# Mutations at the interface of a minibinder with a DUF2922 protein

The target is a DUF2922 domain-containing protein from Peptoniphilaceae.

Target sequence: MDKKYLNLTFVDEGQKQATLRVNTPKDGLDGNTAKAGAQAIVASGIFRAKGKFVAAQKAELVTVTSDTLFTVNE

Starting minibinder: SFFDEAVAKFKEAIRSAPPDLVDKIAKIVAKAENADEALRSLRRLARKEKSNEFRELGKFFALVLAIFREEEEEQ

Backbone model:
Amino acid sequence: MDKKYLNLTFVDEGQKQATLRVNTPKDGLDGNTAKAGAQAIVASGIFRAKGKFVAAQKAELVTVTSDTLFTVNE
Amino acid sequence: SFFDEAVAKFKEAIRSAPPDLVDKIAKIVAKAENADEALRSLRRLARKEKSNEFRELGKFFALVLAIFREEEEEQ
């Protein structure tokens, strides 16, 4: 049972990190597209957590897999 | 790029972001578990306050999220 999400990490003006999670990213989302989108969020100039986002630090496409070892079905 | 154009159009729409807008965005981003929840909250505020600035922000954010997810749909 695979689950995917995109984790966007930003740095704010106080050098603190903040993360935005995007559920259900498309398969094969390429790094250049992810970077451009994250940079657009920064360039908009209005997104912030503690401080204004000033850089897109990374984007991670996370896949979670699980193997079911046991299920009770009664 | 289309992202550059989207940013420019958004900045034109909110040329002078009121402090009230910025504070509400920060609270939404800090509280949301994910970007989809953040978008829903932005859209809710746009409708409640009849704010062109929140409406344009919601359109911008929705465009960015759509590009991450599926084939792009231009408005």
């Amino acid at each position: 049972m695979d689950k995917k999400y995109l984790n966007l990490t930003f740095v704010d003006e106080g050098q603190k990190q903040a993360t935005l999670r995007v559920n259900t990213p498309k398969d094969g989302l390429d790094g250049n597209t992810a970077k451009a989108g994250a940079q657009a969020i920064v360039a908009s100039g209005i997104f912030r957590a503690k401080g204004k986002f000033v850089a897109a630090q990374k984007a991670e496409l996370v896949t979670v897999t699980s193997d079911t070892l046991f299920t009770v079905n009664e | 790029s289309f992202f550059d154009e989207a940013v420019a159009k958004f900045k034109e729409a909110i040329r002078s972001a009121p402090p009230d807008l910025v504070d509400k965005i920060a609270k939404i981003v800090a509280k949301a578990e994910n970007a989809d929840e953040a978008l829903r909250s932005l859209r809710r505020l746009a409708r409640k306050e009849k704010s062109n600035e929140f409406r344009e922000l919601g359109k911008f954010f929705a465009l960015v999220l759509a590009i991450f997810r599926e084939e792009e749909e231009e408005q």

All structures and binding outcomes described here are computational predictions, and none has been measured.

## The target's strand edge and helix face

The starting design is the first incumbent, the best binder so far, on which each variant is built. In F3Y/E33D/N34H, binder F3 originally rests on target helix residues A36, G37 and A40, N34 lies against target R21 and N23, and E33 grazes R21. The result is a large predicted loss. H34 adds a hydrogen bond to N23, but Y3 has no stable contact, perhaps because its hydroxyl suits this nonpolar patch poorly.

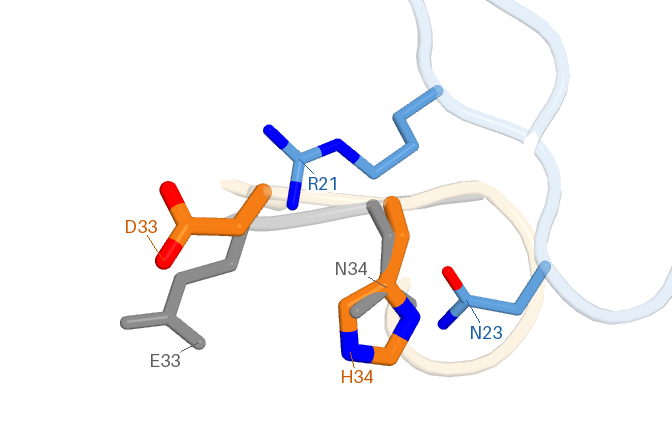
N34H and E33D beside target R21 and N23, with old side chains gray, new ones orange and target residues blue. The close-ups each come from a single predicted structure, whose polar contacts are dashed; only those that persist from model to model count as bonds in the text.

I25N/F68R replaces I25, which touches target I46, and F68, which fills a pocket formed by target L6, L8, V22, A34 and G37. Predicted affinity is far lower, and no reliable complex emerges. Both mutations put polar groups against hydrophobic surfaces, where shedding water is probably costly.

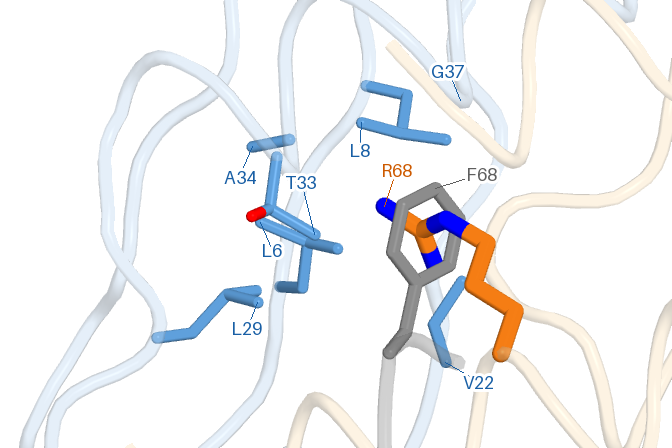
F68R, superimposed on the incumbent's pose, among target L6, L8, V22, A34 and G37.

V7A/K11A/F68L shrinks the same pocket residue, along with V7, which covers target A40 and A43, and K11, which touches S44 and hydrogen-bonds to the A43 backbone. The variant is predicted to bind more weakly. L68 still reaches target L6, V22 and L29, whereas both alanines merely brush S44, so lost coverage of the target helix is a plausible cause.

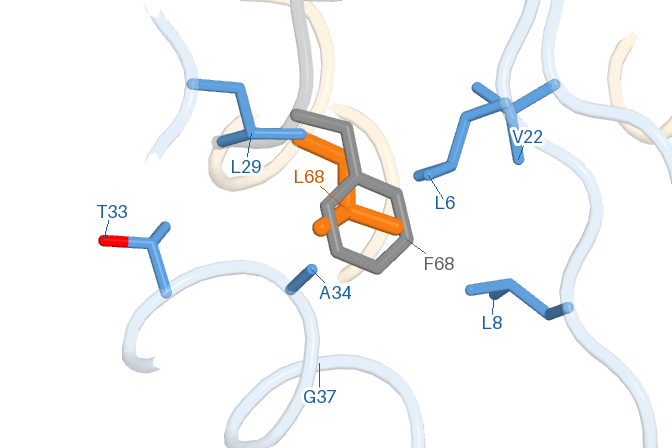
F68L among target L6, L8, V22, L29, A34 and G37.

E33K/A35K alters the peripheral E33 and also A35, which sits against target V22 and forms a backbone hydrogen bond with R21. A large predicted loss follows, with no dependable pose. Two lysines near R21 may be repelled, and the one at 35 may also crowd the backbone pairing.

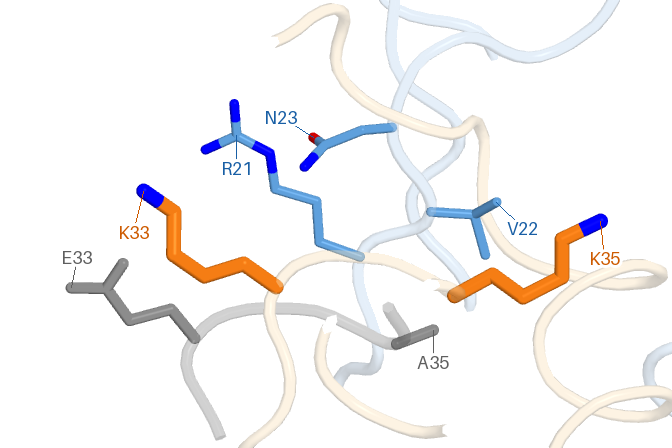
A35K and E33K, overlaid on the incumbent's pose, near target R21, V22 and N23.

In K11F/A17L/I67V/E70R, only K11 starts with firm contacts, to target A43 and S44; A17 skims target I46, and I67 and E70 lie loosely near target K26. Predicted affinity is much lower, and the binder cannot be placed with confidence. F11 cannot donate the lysine's hydrogen bond, and R70 brings like charge near K26, but the cause is unresolved.

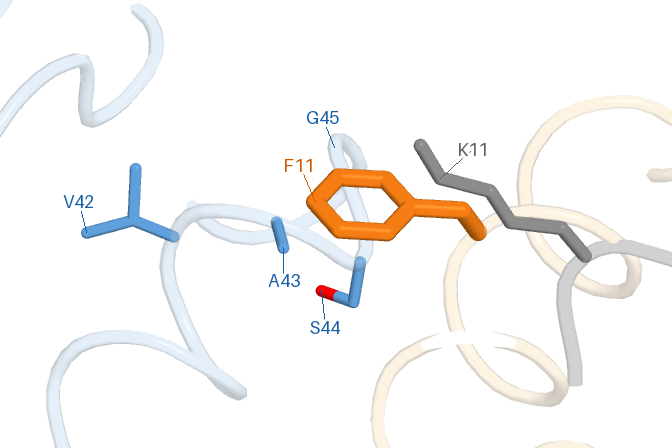
K11F, set on the incumbent's pose, beside target V42, A43, S44 and G45.

## Binder helix 4 and the target's loops

A26F/V64I/R69N changes A26, which touches target R48; V64, which lies on G37 and I41; and R69, which hydrogen-bonds to T24 and the N23 backbone. The outcome is a predicted loss. F26 meets I46 instead, I64 trades G37 for A40, and N69 bonds to T24 but not N23. The bulkier residues may displace the binder, since its V22 also leaves R48.

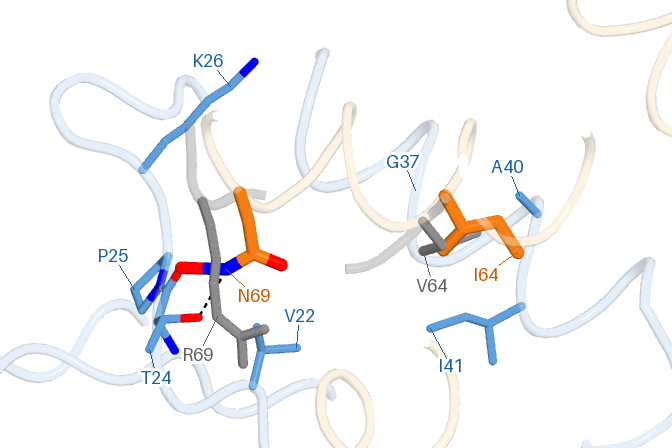
R69N and V64I with target V22, T24, K26, G37, A40 and I41.

F10I/A17R/L57W/R69K revisits A17 and R69 and replaces two residues at a hydrophobic target loop: F10, on S44 and I46, and L57, on I46 and F47. This variant is predicted to bind far more weakly. I10 retains only S44, W57 only I46, and R17 has no lasting contact. K69 touches target V22 and bonds to T24 but not N23. Poorer packing around the loop may contribute.

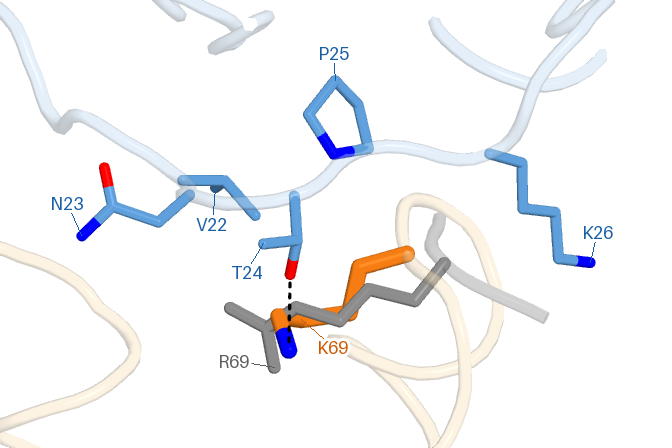
R69K alongside target V22, N23, T24, P25 and K26.

F3L/K11S/L21G/A35Y alters F3 and K11 on the target helix, A35 at the strand edge, and L21, which just reaches target I46. Predicted affinity is again far lower. L3 keeps A36 and A40, S11 keeps the bond to A43, and Y35 spreads over target L20, V22 and F47. Binder I25, L57 and F60 each give up a contact, suggesting that the tyrosine wedges the surfaces apart or that glycine loosens binder helix 2.

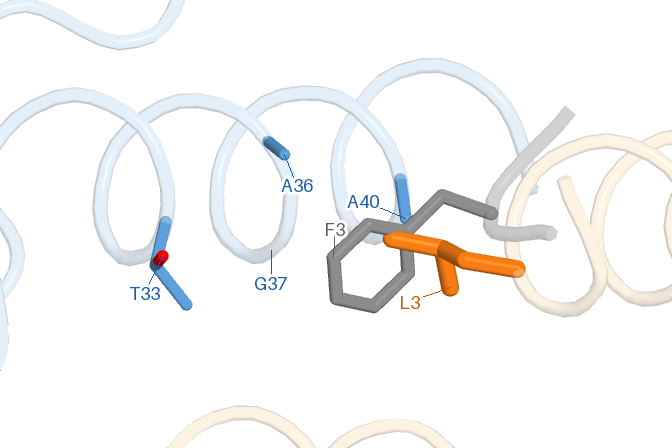
F3L against target T33, A36, G37 and A40.

F68L/E70H changes the pocket phenylalanine and E70, which hardly meets target K26. The pair gives a predicted gain and becomes the incumbent. L68 touches target L6 and L29 and keeps its backbone bond with K26. H70 lies against T24 and K26, forming a backbone bond with T24, while binder A35 and F61 pick up target L20. Closer pairing with the T24–K26 loop may explain the gain. It also suggests that the alanines, rather than L68, weakened V7A/K11A/F68L.

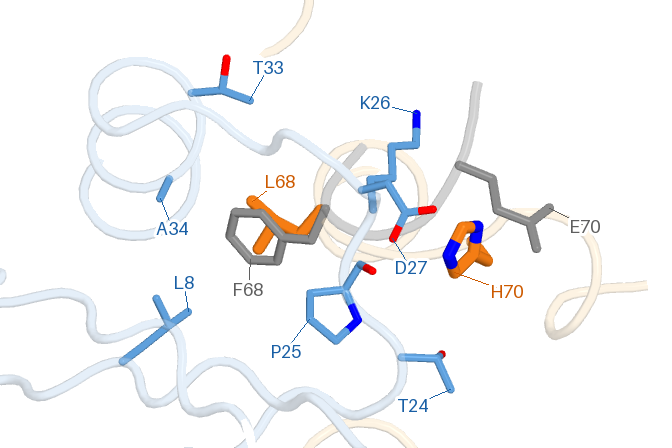
F68L and E70H with target L8, T24, P25, K26, D27, T33 and A34.

## The rim of the interface

F3M/N34D/D36Q/L63M replaces F3 on the target helix, N34 against target R21 and N23, D36 at the fringe of N23, and L63, which has no regular contact. Predicted affinity is higher, and all four mutations are carried forward. M3 covers target A36 and A40, while M63 stays clear of the target. D34 hydrogen-bonds to N23, and Q36 to its backbone. These polar contacts, with a negative charge beside R21, are a likely source of the gain, although no mutation is isolated.

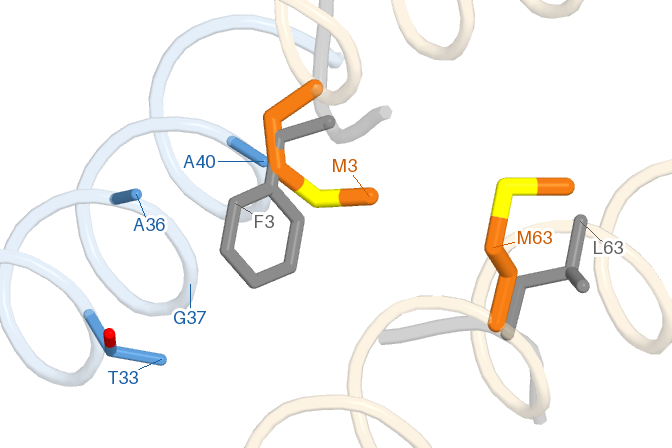
F3M and L63M near target T33, A36, G37 and A40.

S16A/I67V changes S16, which lies off the interface, and I67, which now touches target T33. Predicted affinity is essentially unchanged, so the incumbent stays. A16 remains uninvolved, and V67 gives up T33 while making a backbone bond to K26. Neither original side chain appears critical.

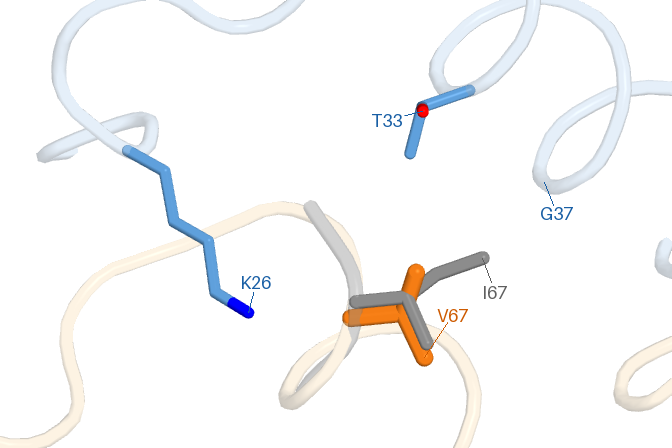
I67V near target K26, T33 and G37.

In L57V/H70F/E71G, L57 starts on target F47, H70 touches K26 and bonds to the T24 and D27 backbones, and E71 has no persistent partner. The variant is predicted to bind more tightly and takes over as incumbent. V57 meets I46, binder V22 gains I46, and binder I25 moves from I46 to F47. F70 and G71 only graze K26, although binder R69 adds a bond to the T24 backbone. Repacking around the smaller valine may help, but the contacts offer no clear explanation; histidine at 70 is evidently dispensable.

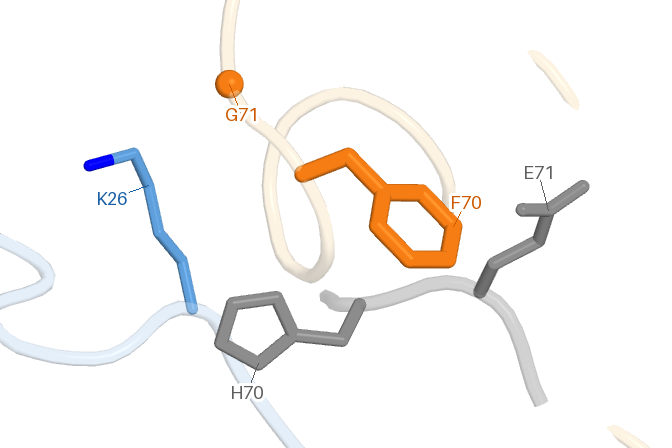
H70F and E71G beside target K26, with the earlier binder superimposed on the variant's pose.

K11Q/R69Q replaces K11, now only loosely against target A43 and S44, and R69, which touches target V22 and bonds to N23, T24 and K26. Predicted binding holds level, and the incumbent is retained. Q11 bonds to the A43 backbone, and Q69 preserves bonds to N23, T24 and K26. Hydrogen bonding therefore seems more important here than positive charge.

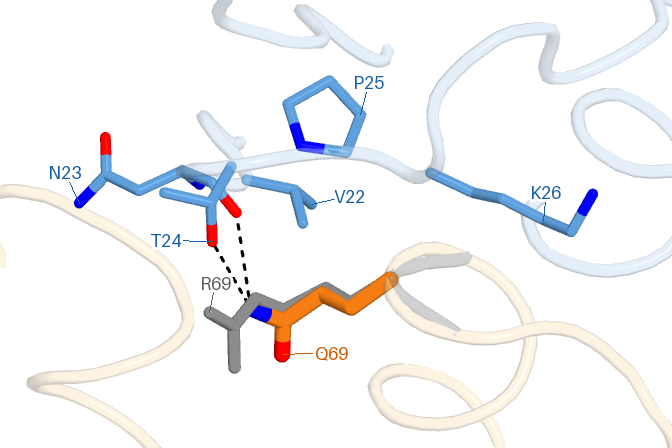
R69Q alongside target V22, N23, T24, P25 and K26.

V7I/E33D enlarges V7, on target A40 and A43, and shortens E33, at the margin of R21. There is no appreciable predicted change, and neither mutation is kept. Both new residues reproduce the old contacts, though binder D34 loses its salt bridge with R21. This tolerance points to F3Y or N34H as the likelier liability in the first variant.

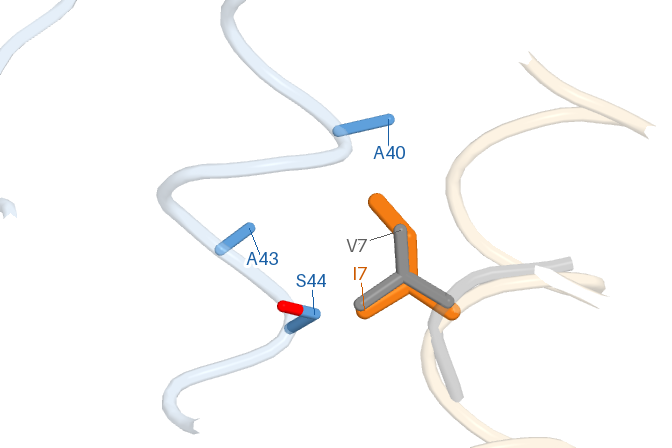
V7I against target A40, A43 and S44.

## The hydrophobic center and the L6 pocket

F60H/F61L replaces two central aromatics: F60, on target A40, S44 and F47, and F61, on L20 and F47. The predicted loss is large. H60 holds no stable contact, and L61 keeps only F47. A polar imidazole and a smaller aliphatic group probably cover this surface less well than two phenyl rings.

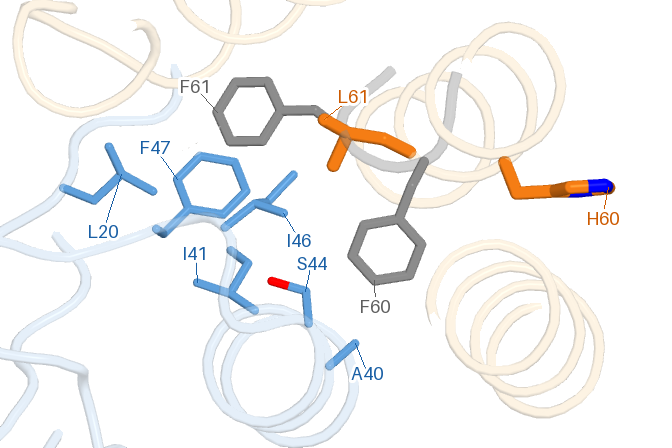
F61L and F60H with target L20, A40, I41, S44, I46 and F47.

F60Y/F61Y/V64T alters the same pair together with V64, which rests on target G37 and I41. Predicted affinity is far lower, with no credible arrangement of the complex. Each mutation roughly preserves shape but introduces a hydroxyl, so burying polar groups without partners is the likely penalty.

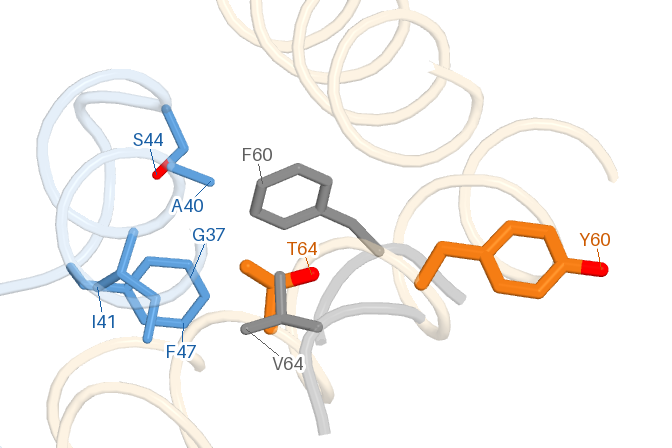
F60Y and V64T, placed on the incumbent's pose, with target G37, A40, I41, S44 and F47.

L68R/R69G changes L68, which touches target L6, and R69, with its bonds along N23, T24 and K26. The variant is predicted to bind much more weakly and finds no convincing pose. As in I25N/F68R, arginine probably suits the nonpolar pocket badly, while glycine removes side-chain hydrogen bonds and may fray the helix.

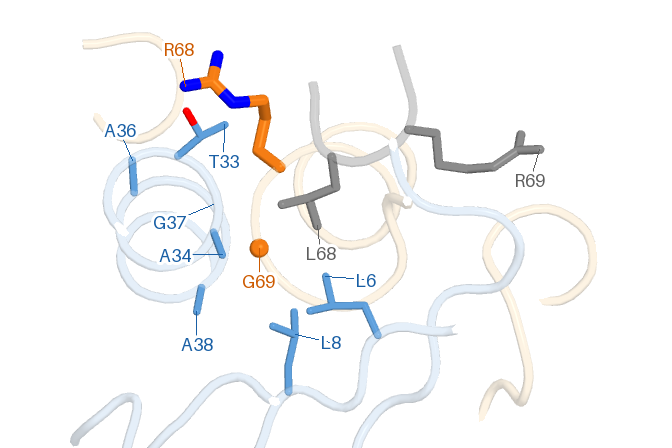
L68R and R69G, overlaid on the incumbent's pose, near target L6, L8, A34 and G37.

V7I/F10L/I14L/Q36H replaces V7 on target A40 and A43, F10 on S44 and I46, I14 on I46, and Q36 on N23. A predicted loss results. I7, L14 and H36 keep their predecessors' contacts, but L10 no longer reaches S44. Since V7I was tolerated earlier, removal of the ring at 10 is a reasonable suspect, consistent with the variant containing F10I.

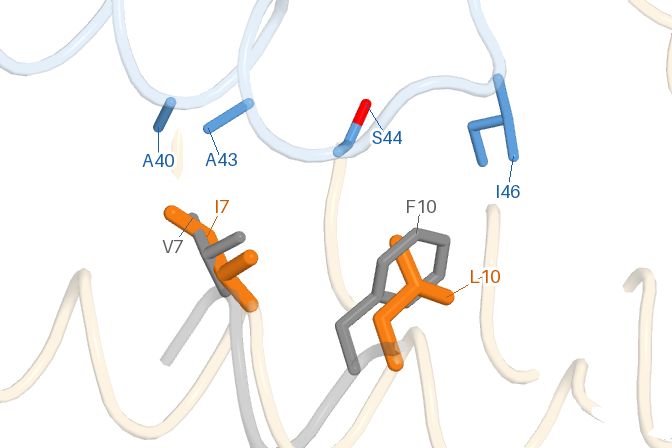
V7I and F10L against target A40, A43, S44 and I46.

K27E/L68F changes K27, which makes no sustained target contact, and L68, on target L6. Predicted affinity is about the same, leaving the incumbent in place. E27 stays off the interface, while F68 reaches target L6, L8, V22, A34 and G37. The pocket appears to accept either hydrophobic residue, and broader contact brings no evident advantage.

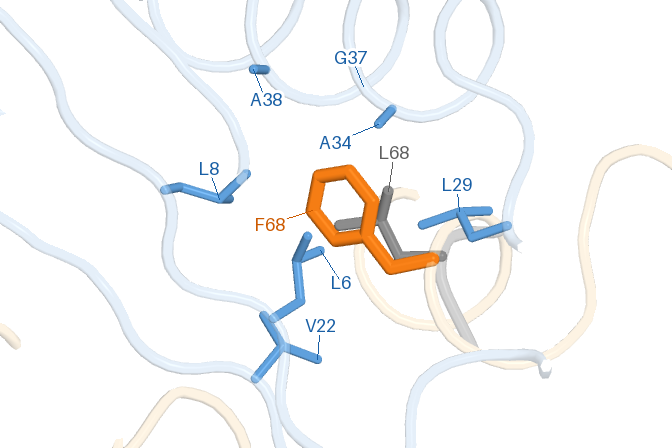
L68F among target L6, L8, V22, L29, A34, G37 and A38.

## The interface as a whole

The best design carries F3M/N34D/D36Q/L57V/L63M/F68L/H70F/E71G, with H70 itself having come from E70H. It has a confidently modelled interface and is predicted to bind far more tightly than the starting design.

Final minibinder: SFMDEAVAKFKEAIRSAPPDLVDKIAKIVAKAEDAQEALRSLRRLARKEKSNEFREVGKFFAMVLAILRFGEEEQ

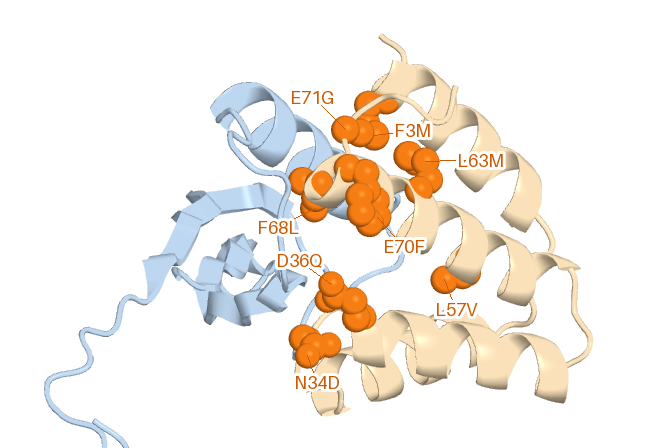
The final complex, with the target pale blue, the binder pale orange and side chains that differ from the start as orange spheres.

The predictions favor a hydrophobic center, with binder F60, F61 and V64 covering target L20, G37, A40, I41 and F47. Around it, they favor phenylalanine at binder position 10 and nonpolar residues at 14, 25 and 57 against target I46 and F47. Methionine at 3 and valine or isoleucine at 7 suit the target helix, and leucine or phenylalanine at 68 suits the L6 pocket.

Along the target's strand edge and the loop that follows, the favored pattern is a small alanine at binder position 35 pairing with the R21 backbone, flanked by D34 and Q36 bonding to N23. Arginine or glutamine at 69 supplies hydrogen bonds to N23 and T24.

The predictions disfavor polar groups at binder positions 25, 60, 61 and 64, arginine at 68, bulky residues at 35 and loss of the ring at 10. Because every variant combines mutations, these preferences remain inferences about individual side chains.